# Side-chain recognition between a minibinder and a bacterial four helix bundle protein

Target, a bacterial four helix bundle protein: MQKSSFEDLQVLQLAEKLADMIWDIVISWSYFEKDTLGKQIIHSVDSIGANIAEGAGRHNYQNNQRFVKIARGSLHETKYWLKRAYSHKLMTNEQLNRLEPIINDLSPKLNAYLNYLDKAAKTQRKNDH

Starting minibinder: NDDNLNEDEKELATLFRILIVDFETKEDKLKELEENVKFIKKQGYDPDMVSKVAAQVIKEILQ

This is the structural model for those sequences.
């Protein structure tokens, strides 16, 4: 793998931006909403960046891929909690409009990164025979 | 495009778009949208409004 550190930085930066935006949304909620739904969505959105960073610290493509798969799962979970927040009338149109371009950038980049890591892991295994 | 949607409908459309972006094929996007439509209707939203918004998102998926 000769994946540039810039590409790792891009997906991590997007995850951190999403987490910061979700934080700014949740902090405005009532105490009950923060203590229930807020805990869930903050935990899942922070896990995205945490797992990307963990994977980037690995020198083995398969181990990196494993953590980035967990990050993708955390993004899916964050979307689930956004749907729940919407259903409880905790989201505004302005907030969703601000989140949309970040998620639309992060989601496909994360999938592309996983596809790259999958290919790199298979090549590394083949060369190690 | 959201031309015939009011502000609440635009909000739901944006949510639906966020929820389907990870799915690669039109078929998978439509399946996910269907599940999200069912979820939102179960939460007590006006089913005619939800269906109207879903129709707009379906048009976007099929383009």
């Amino acid at each position: 793998m000769q994946k540039s550190s810039f590409e790792d930085l891009q997906v991590l930066q997007l995850a951190e931006k999403l987490a910061d935006m979700i934080w700014d949304i949740v902090i405005s909620w009532s105490y009950f909403e923060k203590d229930t739904l807020g805990k869930q969505i903050i935990h899942s959105v922070d896990s995205i960046g945490a797992n990307i960073a963990e994977g980037a610290g690995r020198h083995n493509y398969q181990n990196n891929q494993r953590f980035v798969k967990i990050a993708r799962g955390s993004l899916h979970e964050t979307k689930y909690w956004l749907k729940r927040a919407y259903s409880h009338k905790l989201m505004t149109n302005e907030q969703l409009n601000r989140l949309e371009p970040i998620i639309n950038d992060l989601s496909p980049k994360l999938n592309a990164y996983l596809n790259y890591l999958d290919k790199a892991a298979k090549t590394q295994r083949k060369n190690d025979h | 495009n959201d031309d015939n949607l009011n502000e609440d409908e635009k909000e739901l459309a944006t949510l639906f778009r966020i929820l389907i972006v990870d799915f690669e094929t039109k078929e998978d996007k439509l399946k996910e949208l269907e599940e999200n439509v069912k979820f939102i209707k179960k939460q007590g939203y006006d089913p005619d409004m939800v269906s109207k918004v879903a129709a707009q998102v379906i048009k976007e998926i099929l383009q």

Every structure and every effect on binding described here was computed, not measured.

1. The F39->W + Q43->R variant seemed, in the model, to bind about as strongly as its parent, the starting design. On the binder's second helix, tryptophan lay against target K83, R84 and S87, as phenylalanine had. Arginine kept the contact with target S87 but brought a positive charge near target R84. Neither mutation was retained.

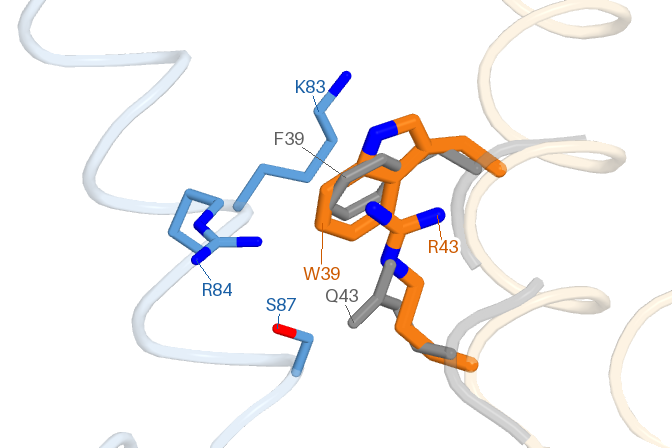
F39->W + Q43->R beside target K83, R84 and S87, with old side chains in gray, new ones in orange and target residues in blue. The close-ups each come from a single predicted structure, whose polar contacts are dashed; the text counts only contacts that most of the models share.

2. With L19->V + F39->M engineered into the binder, the target was predicted to find it a far looser partner. In the parent, L19 on the binder's first helix rested against target K79 and K83. A shorter side chain there and the loss of the ring at 39 may both have weakened the packing, but no reliable complex emerged to show it.

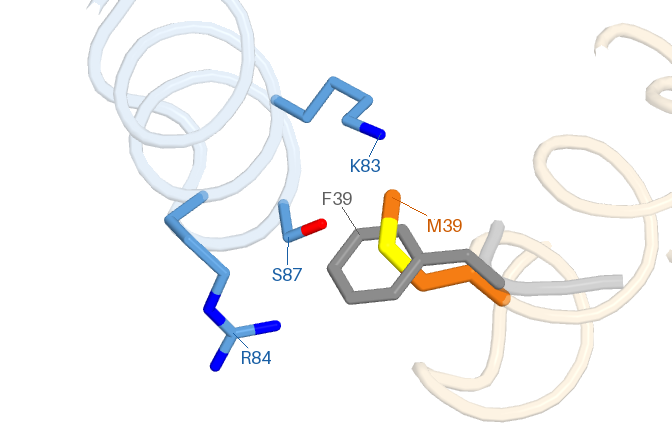
F39->M with target K83, R84 and S87.

3. When L12->F + F39->P was tried, binding dropped sharply, per the model. Binder L12 had touched target Y86, and the variant could not be placed with confidence. Proline lacks a backbone NH and probably disturbed the second helix, although the bulkier residue at 12 may also have contributed.

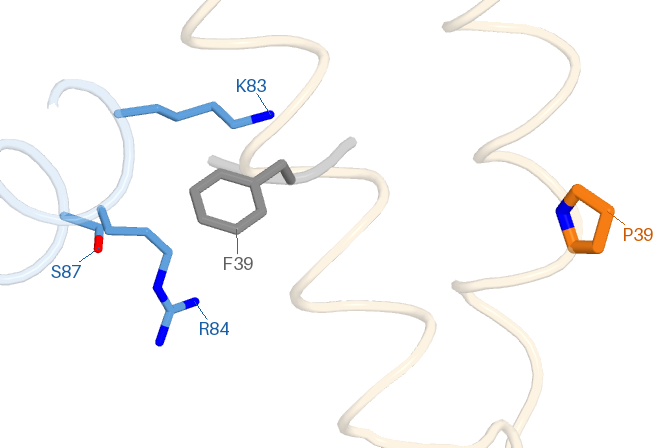
F39->P, laid onto the parent's pose, with target K83, R84 and S87.

4. With L12->P + F39->I, the binder's predicted hold on the target loosened greatly. Again the binding mode was uncertain. Proline could have distorted the first helix where it met target Y86, while isoleucine offered no flat face to the long side chains of target K83 and R84.

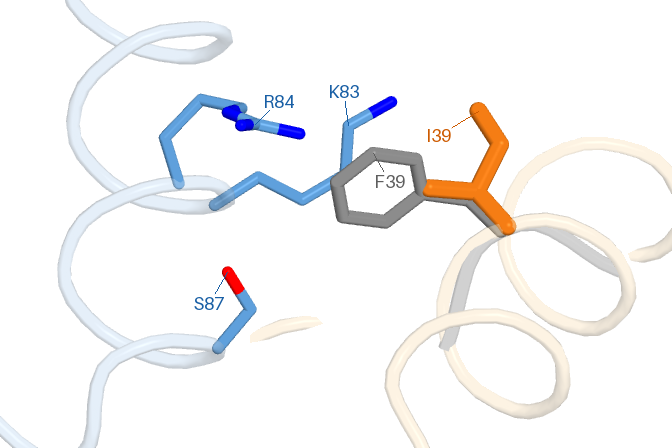
F39->I, overlaid on the parent's pose, near target K83, R84 and S87.

5. Where Q43->K + Y45->I was made, predicted affinity climbed. Lysine still touched target S87, with its charge close to target R84. In the loop after the second helix, isoleucine kept tyrosine's packing on target Y86 but gave up its contact with S87 and its hydrogen bond to the Y86 backbone. Binder E11 also lost a hydrogen bond to the backbone of target N93. These contacts did not explain the gain. The variant became the parent.

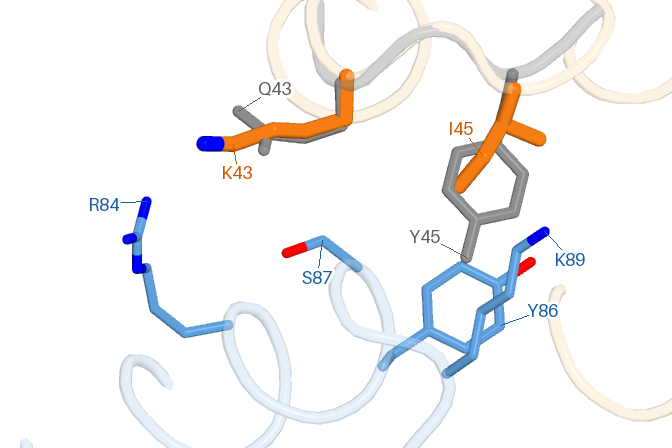
Q43->K + Y45->I with target R84, Y86, S87 and K89.

6. According to the prediction, D8->I + K10->T bound worse than the parent. Both binder positions were peripheral: D8 had grazed target Y86, isoleucine found no lasting contact, and threonine brushed target N93 as lightly as lysine had. Binder E7 and E11 even gained contacts with N93, so the interface gave no clear reason for the decline.

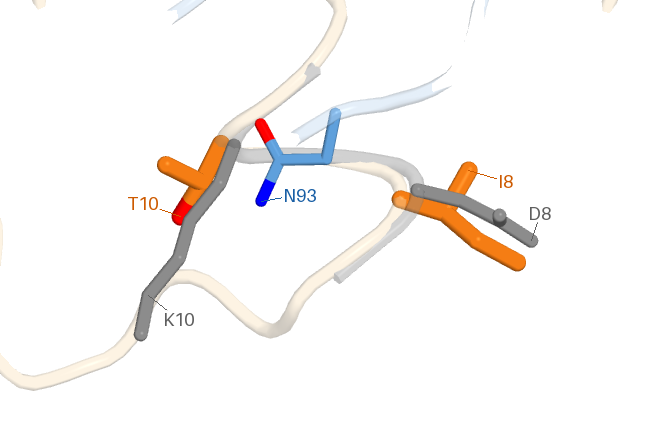
D8->I + K10->T near target N93.

7. The L12->I + L15->M variant seemed, as modelled, to bind far less strongly than the parent. Isoleucine nearly lost touch with target Y86. Methionine kept binder L15's contacts with target K83 and Y86 and added L82, while binder E11 came away from target T92 and L96. The patch around Y86 may have depended on leucine's exact shape as well as its hydrophobicity.

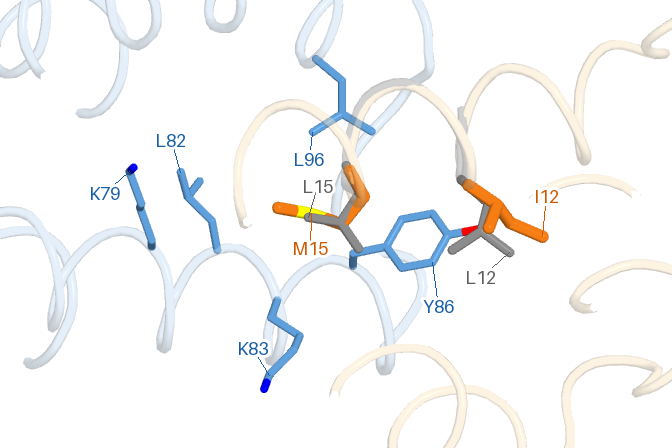
L12->I + L15->M among target K79, L82, K83, Y86 and L96.

8. Once T14->L + F39->D was introduced, the target was expected to find the binder a much looser partner. Leucine covered target L96, N97 and E100 but could not replace threonine's hydrogen bond to N97. Aspartate traded the ring's packing on target K83 and R84 for a salt bridge to K83, which binder I40 now also touched. An exposed ion pair competes with water and probably repaid little of what was lost.

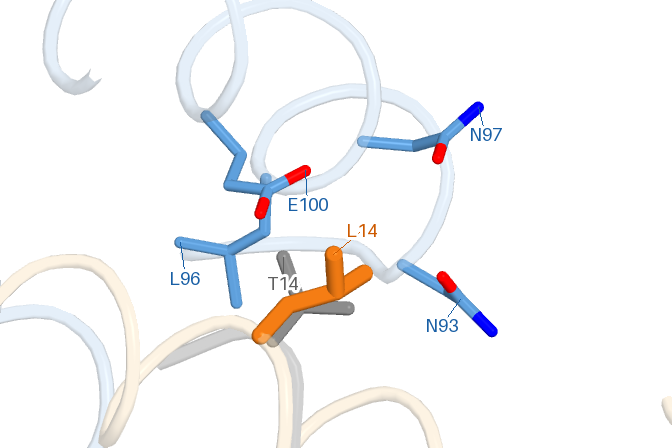
T14->L with target N93, L96, N97 and E100.

9. On trying D22->F + F39->V, modelled binding fell steeply. Binder D22, in the loop after the first helix, had formed a salt bridge with target K79 and a hydrogen bond with S107. Phenylalanine could supply neither, and valine removed the ring at 39. With no dependable pose, the two effects could not be separated.

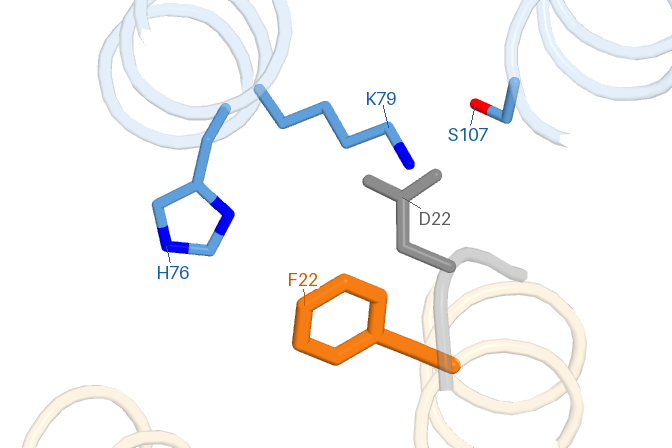
D22->F, superimposed on the parent's pose, with target H76, K79 and S107.

10. With K10->Q + E11->A, the predicted hold on the target tightened. Glutamine made a hydrogen bond to target N93, which lysine had only skimmed. Alanine gave up glutamate's packing on target Y86, T92 and L96 but still touched N93 and kept the hydrogen bond to it from the binder's backbone. The new amide pairing may have helped, as may removing a charge from a partly nonpolar site. Both mutations were carried forward.

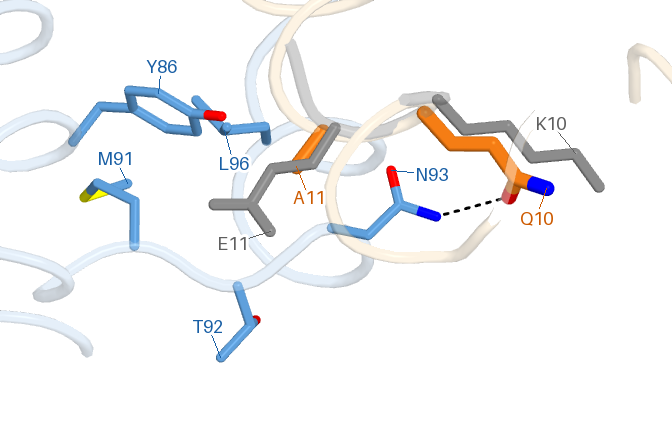
K10->Q + E11->A with target Y86, M91, T92, N93 and L96.

11. Where I18->M + D22->E was made, computed affinity was preserved. Methionine kept the backbone hydrogen bond to target K79 and the packing on E100 and I103, and also reached L99. Glutamate maintained the K79 salt bridge while hydrogen bonding to target H76 instead of S107. Binder R17 lost its packing on target E100. Conserving the chemistry apparently sufficed, and the parent stayed in place.

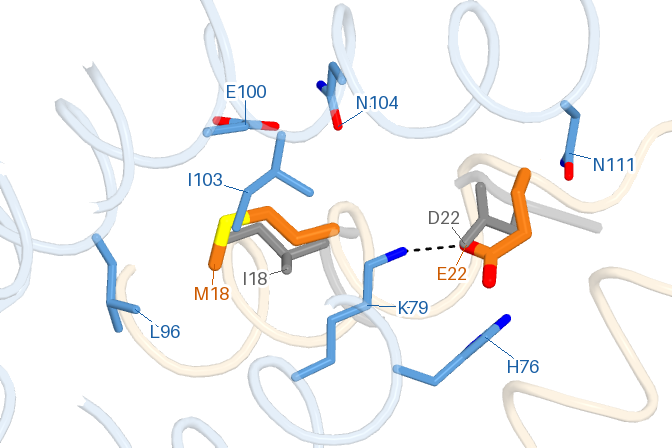
I18->M + D22->E with target H76, K79, E100 and I103.

12. The prediction had D8->P + L15->W binding far worse than the parent, with no well-defined complex. Binder L15 had nestled among target L82, K83 and Y86, where an indole was probably too large. Proline may also have altered the early part of the first helix.

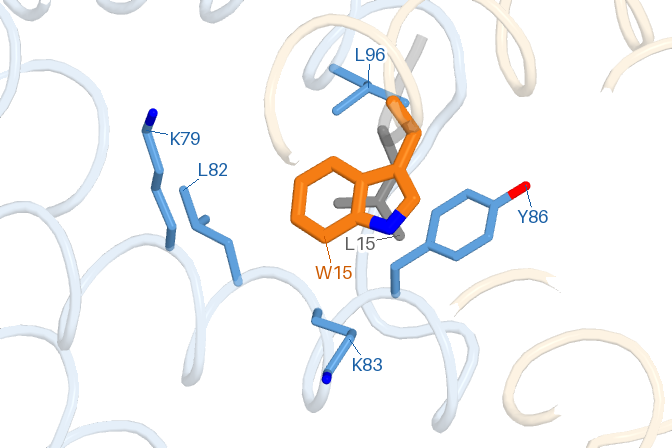
L15->W among target K79, L82, K83, Y86 and L96.

13. In the model, E7->I + L19->F seemed to bind much less strongly than the parent. Isoleucine could not make binder E7's hydrogen bond to target N93 and hardly met that residue. Phenylalanine touched target K79 and K83 just as leucine had. The lost bond or an awkward fit of the ring might have mattered, but the contacts scarcely accounted for so large a fall.

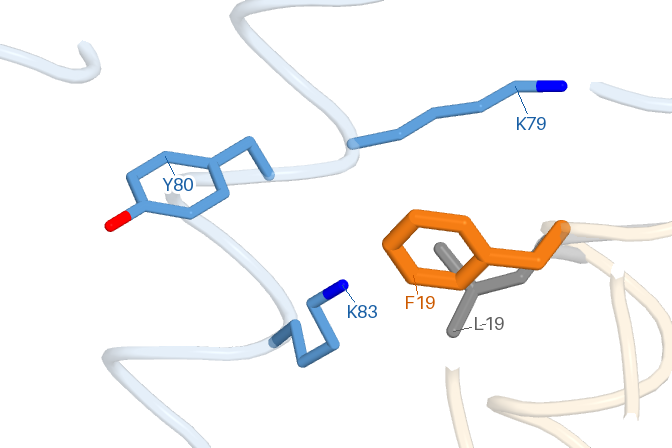
L19->F against target K79, Y80 and K83.

14. With L30->I + K43->M built in, the target was predicted to find the binder a tighter partner. Binder position 30 had no steady contact with the target before or after. Methionine removed the positive charge near target R84 and packed along R84, S87 and H88, making it the likelier, though unproven, source of the gain. Binder A11 gained contact with target Y86 and binder I45 with target S87, while binder I40 left Y86. This variant became the parent.

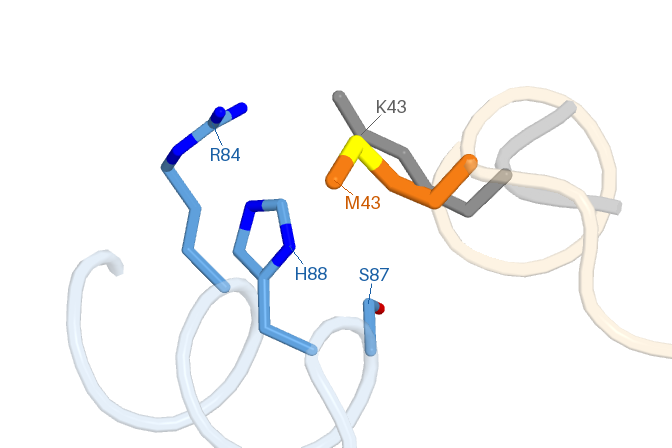
K43->M with target R84, S87 and H88.

15. When L15->K + F39->Q was tried, binding dropped heavily, per the model, and no credible pose remained. In the parent, L15 lay against target L82, Y86 and L96, and F39 against target Y80, K83 and R84. Lysine would have put a charge into a hydrophobic site, and glutamine would have withdrawn a broad nonpolar surface.

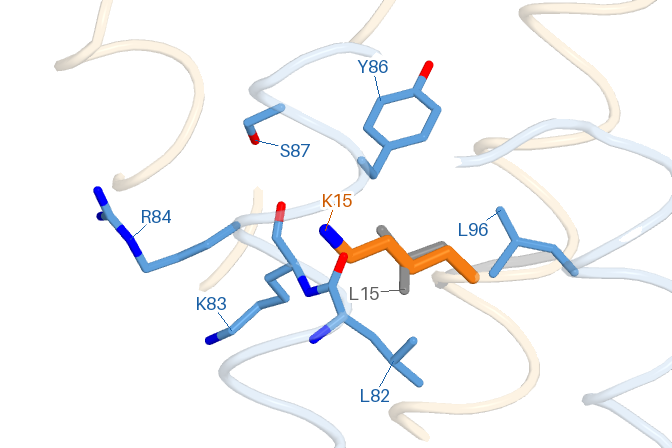
L15->K, laid onto the parent's pose, with target L82, K83, Y86 and L96.

16. With D8->N + L19->M, the modelled hold on the target was essentially unchanged. Asparagine preserved a hydrogen bond to target Y86, made through the binder's backbone. Methionine took over leucine's packing on target K79 and K83, perhaps because a flexible chain could adapt to the two lysines. The parent was kept.

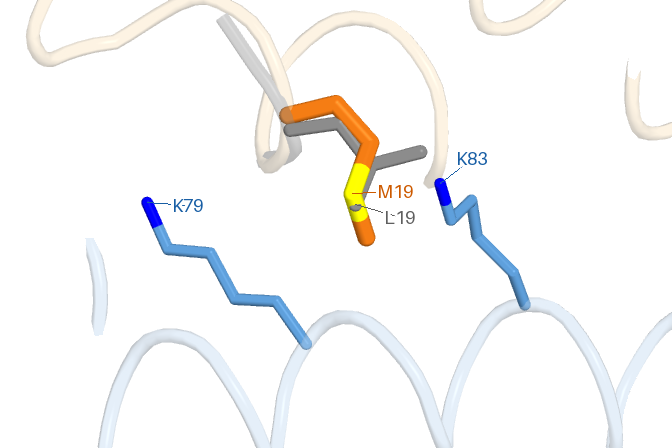
L19->M against target K79 and K83.

17. Where A11->S + F39->W was made, predicted affinity slipped. Serine added hydrogen bonds to target N93, which binder E7 now touched, but lost alanine's contact with target Y86. Tryptophan kept target K83 and R84 but not Y80. Binder M43 also lost target R84 and H88, and binder I45 lost target S87. The extra polar bonds apparently did not offset the thinner packing.

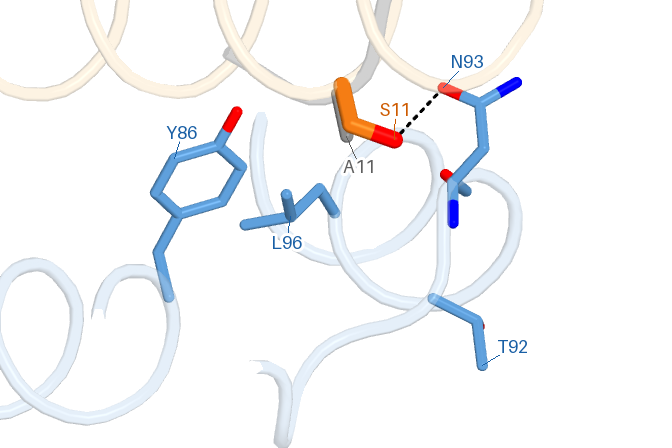
A11->S with target Y86, T92, N93 and L96.

The best design came from round 14 and carried K10->Q + E11->A + L30->I + Q43->M + Y45->I relative to the start. It was predicted to bind far better than the starting design, through a confidently modelled interface.

Final minibinder: NDDNLNEDEQALATLFRILIVDFETKEDKIKELEENVKFIKKMGIDPDMVSKVAAQVIKEILQ

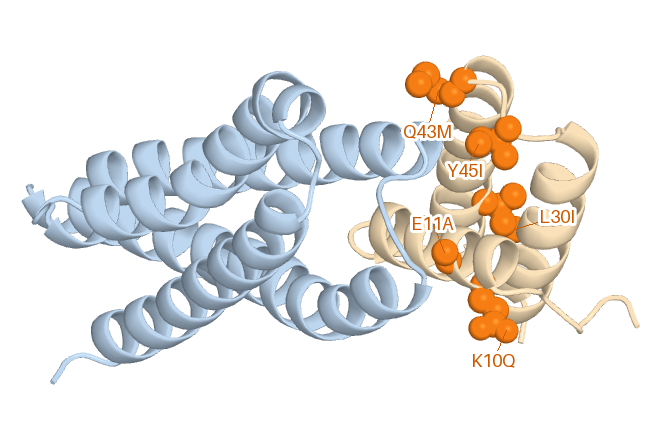
The whole final complex, with the target in pale blue, the binder in pale orange and the side chains that differ from the start as orange spheres.

Because mutations came in pairs, preferences at single positions remained inferences. The predictions favored a nonpolar center: binder L12 and L15 around target Y86, with L15 also reaching target L82 and L96. They favored leucine or methionine at binder 19 against target K79 and K83, and isoleucine or methionine at 18 against target E100 and I103. Binder 39 wanted an aromatic ring across target K83 and R84, preferably phenylalanine, since every nonaromatic replacement belonged to a variant predicted to bind far worse. Nearby, uncharged M43 and I45 suited the surface around target S87.

Around this center, the predictions favored binder Q10 and a small A11 at target N93, binder T14 hydrogen bonded to target N97, and an acid at binder 22 for target K79. Binder R17 and N36 supplied further polar links, to target E100 and K83 respectively. The changes to avoid were prolines in the binder's helices, bulk or charge at 15, loss of the ring at 39, and hydrophobic replacements for side chains that made hydrogen bonds or salt bridges at 7, 14 and 22.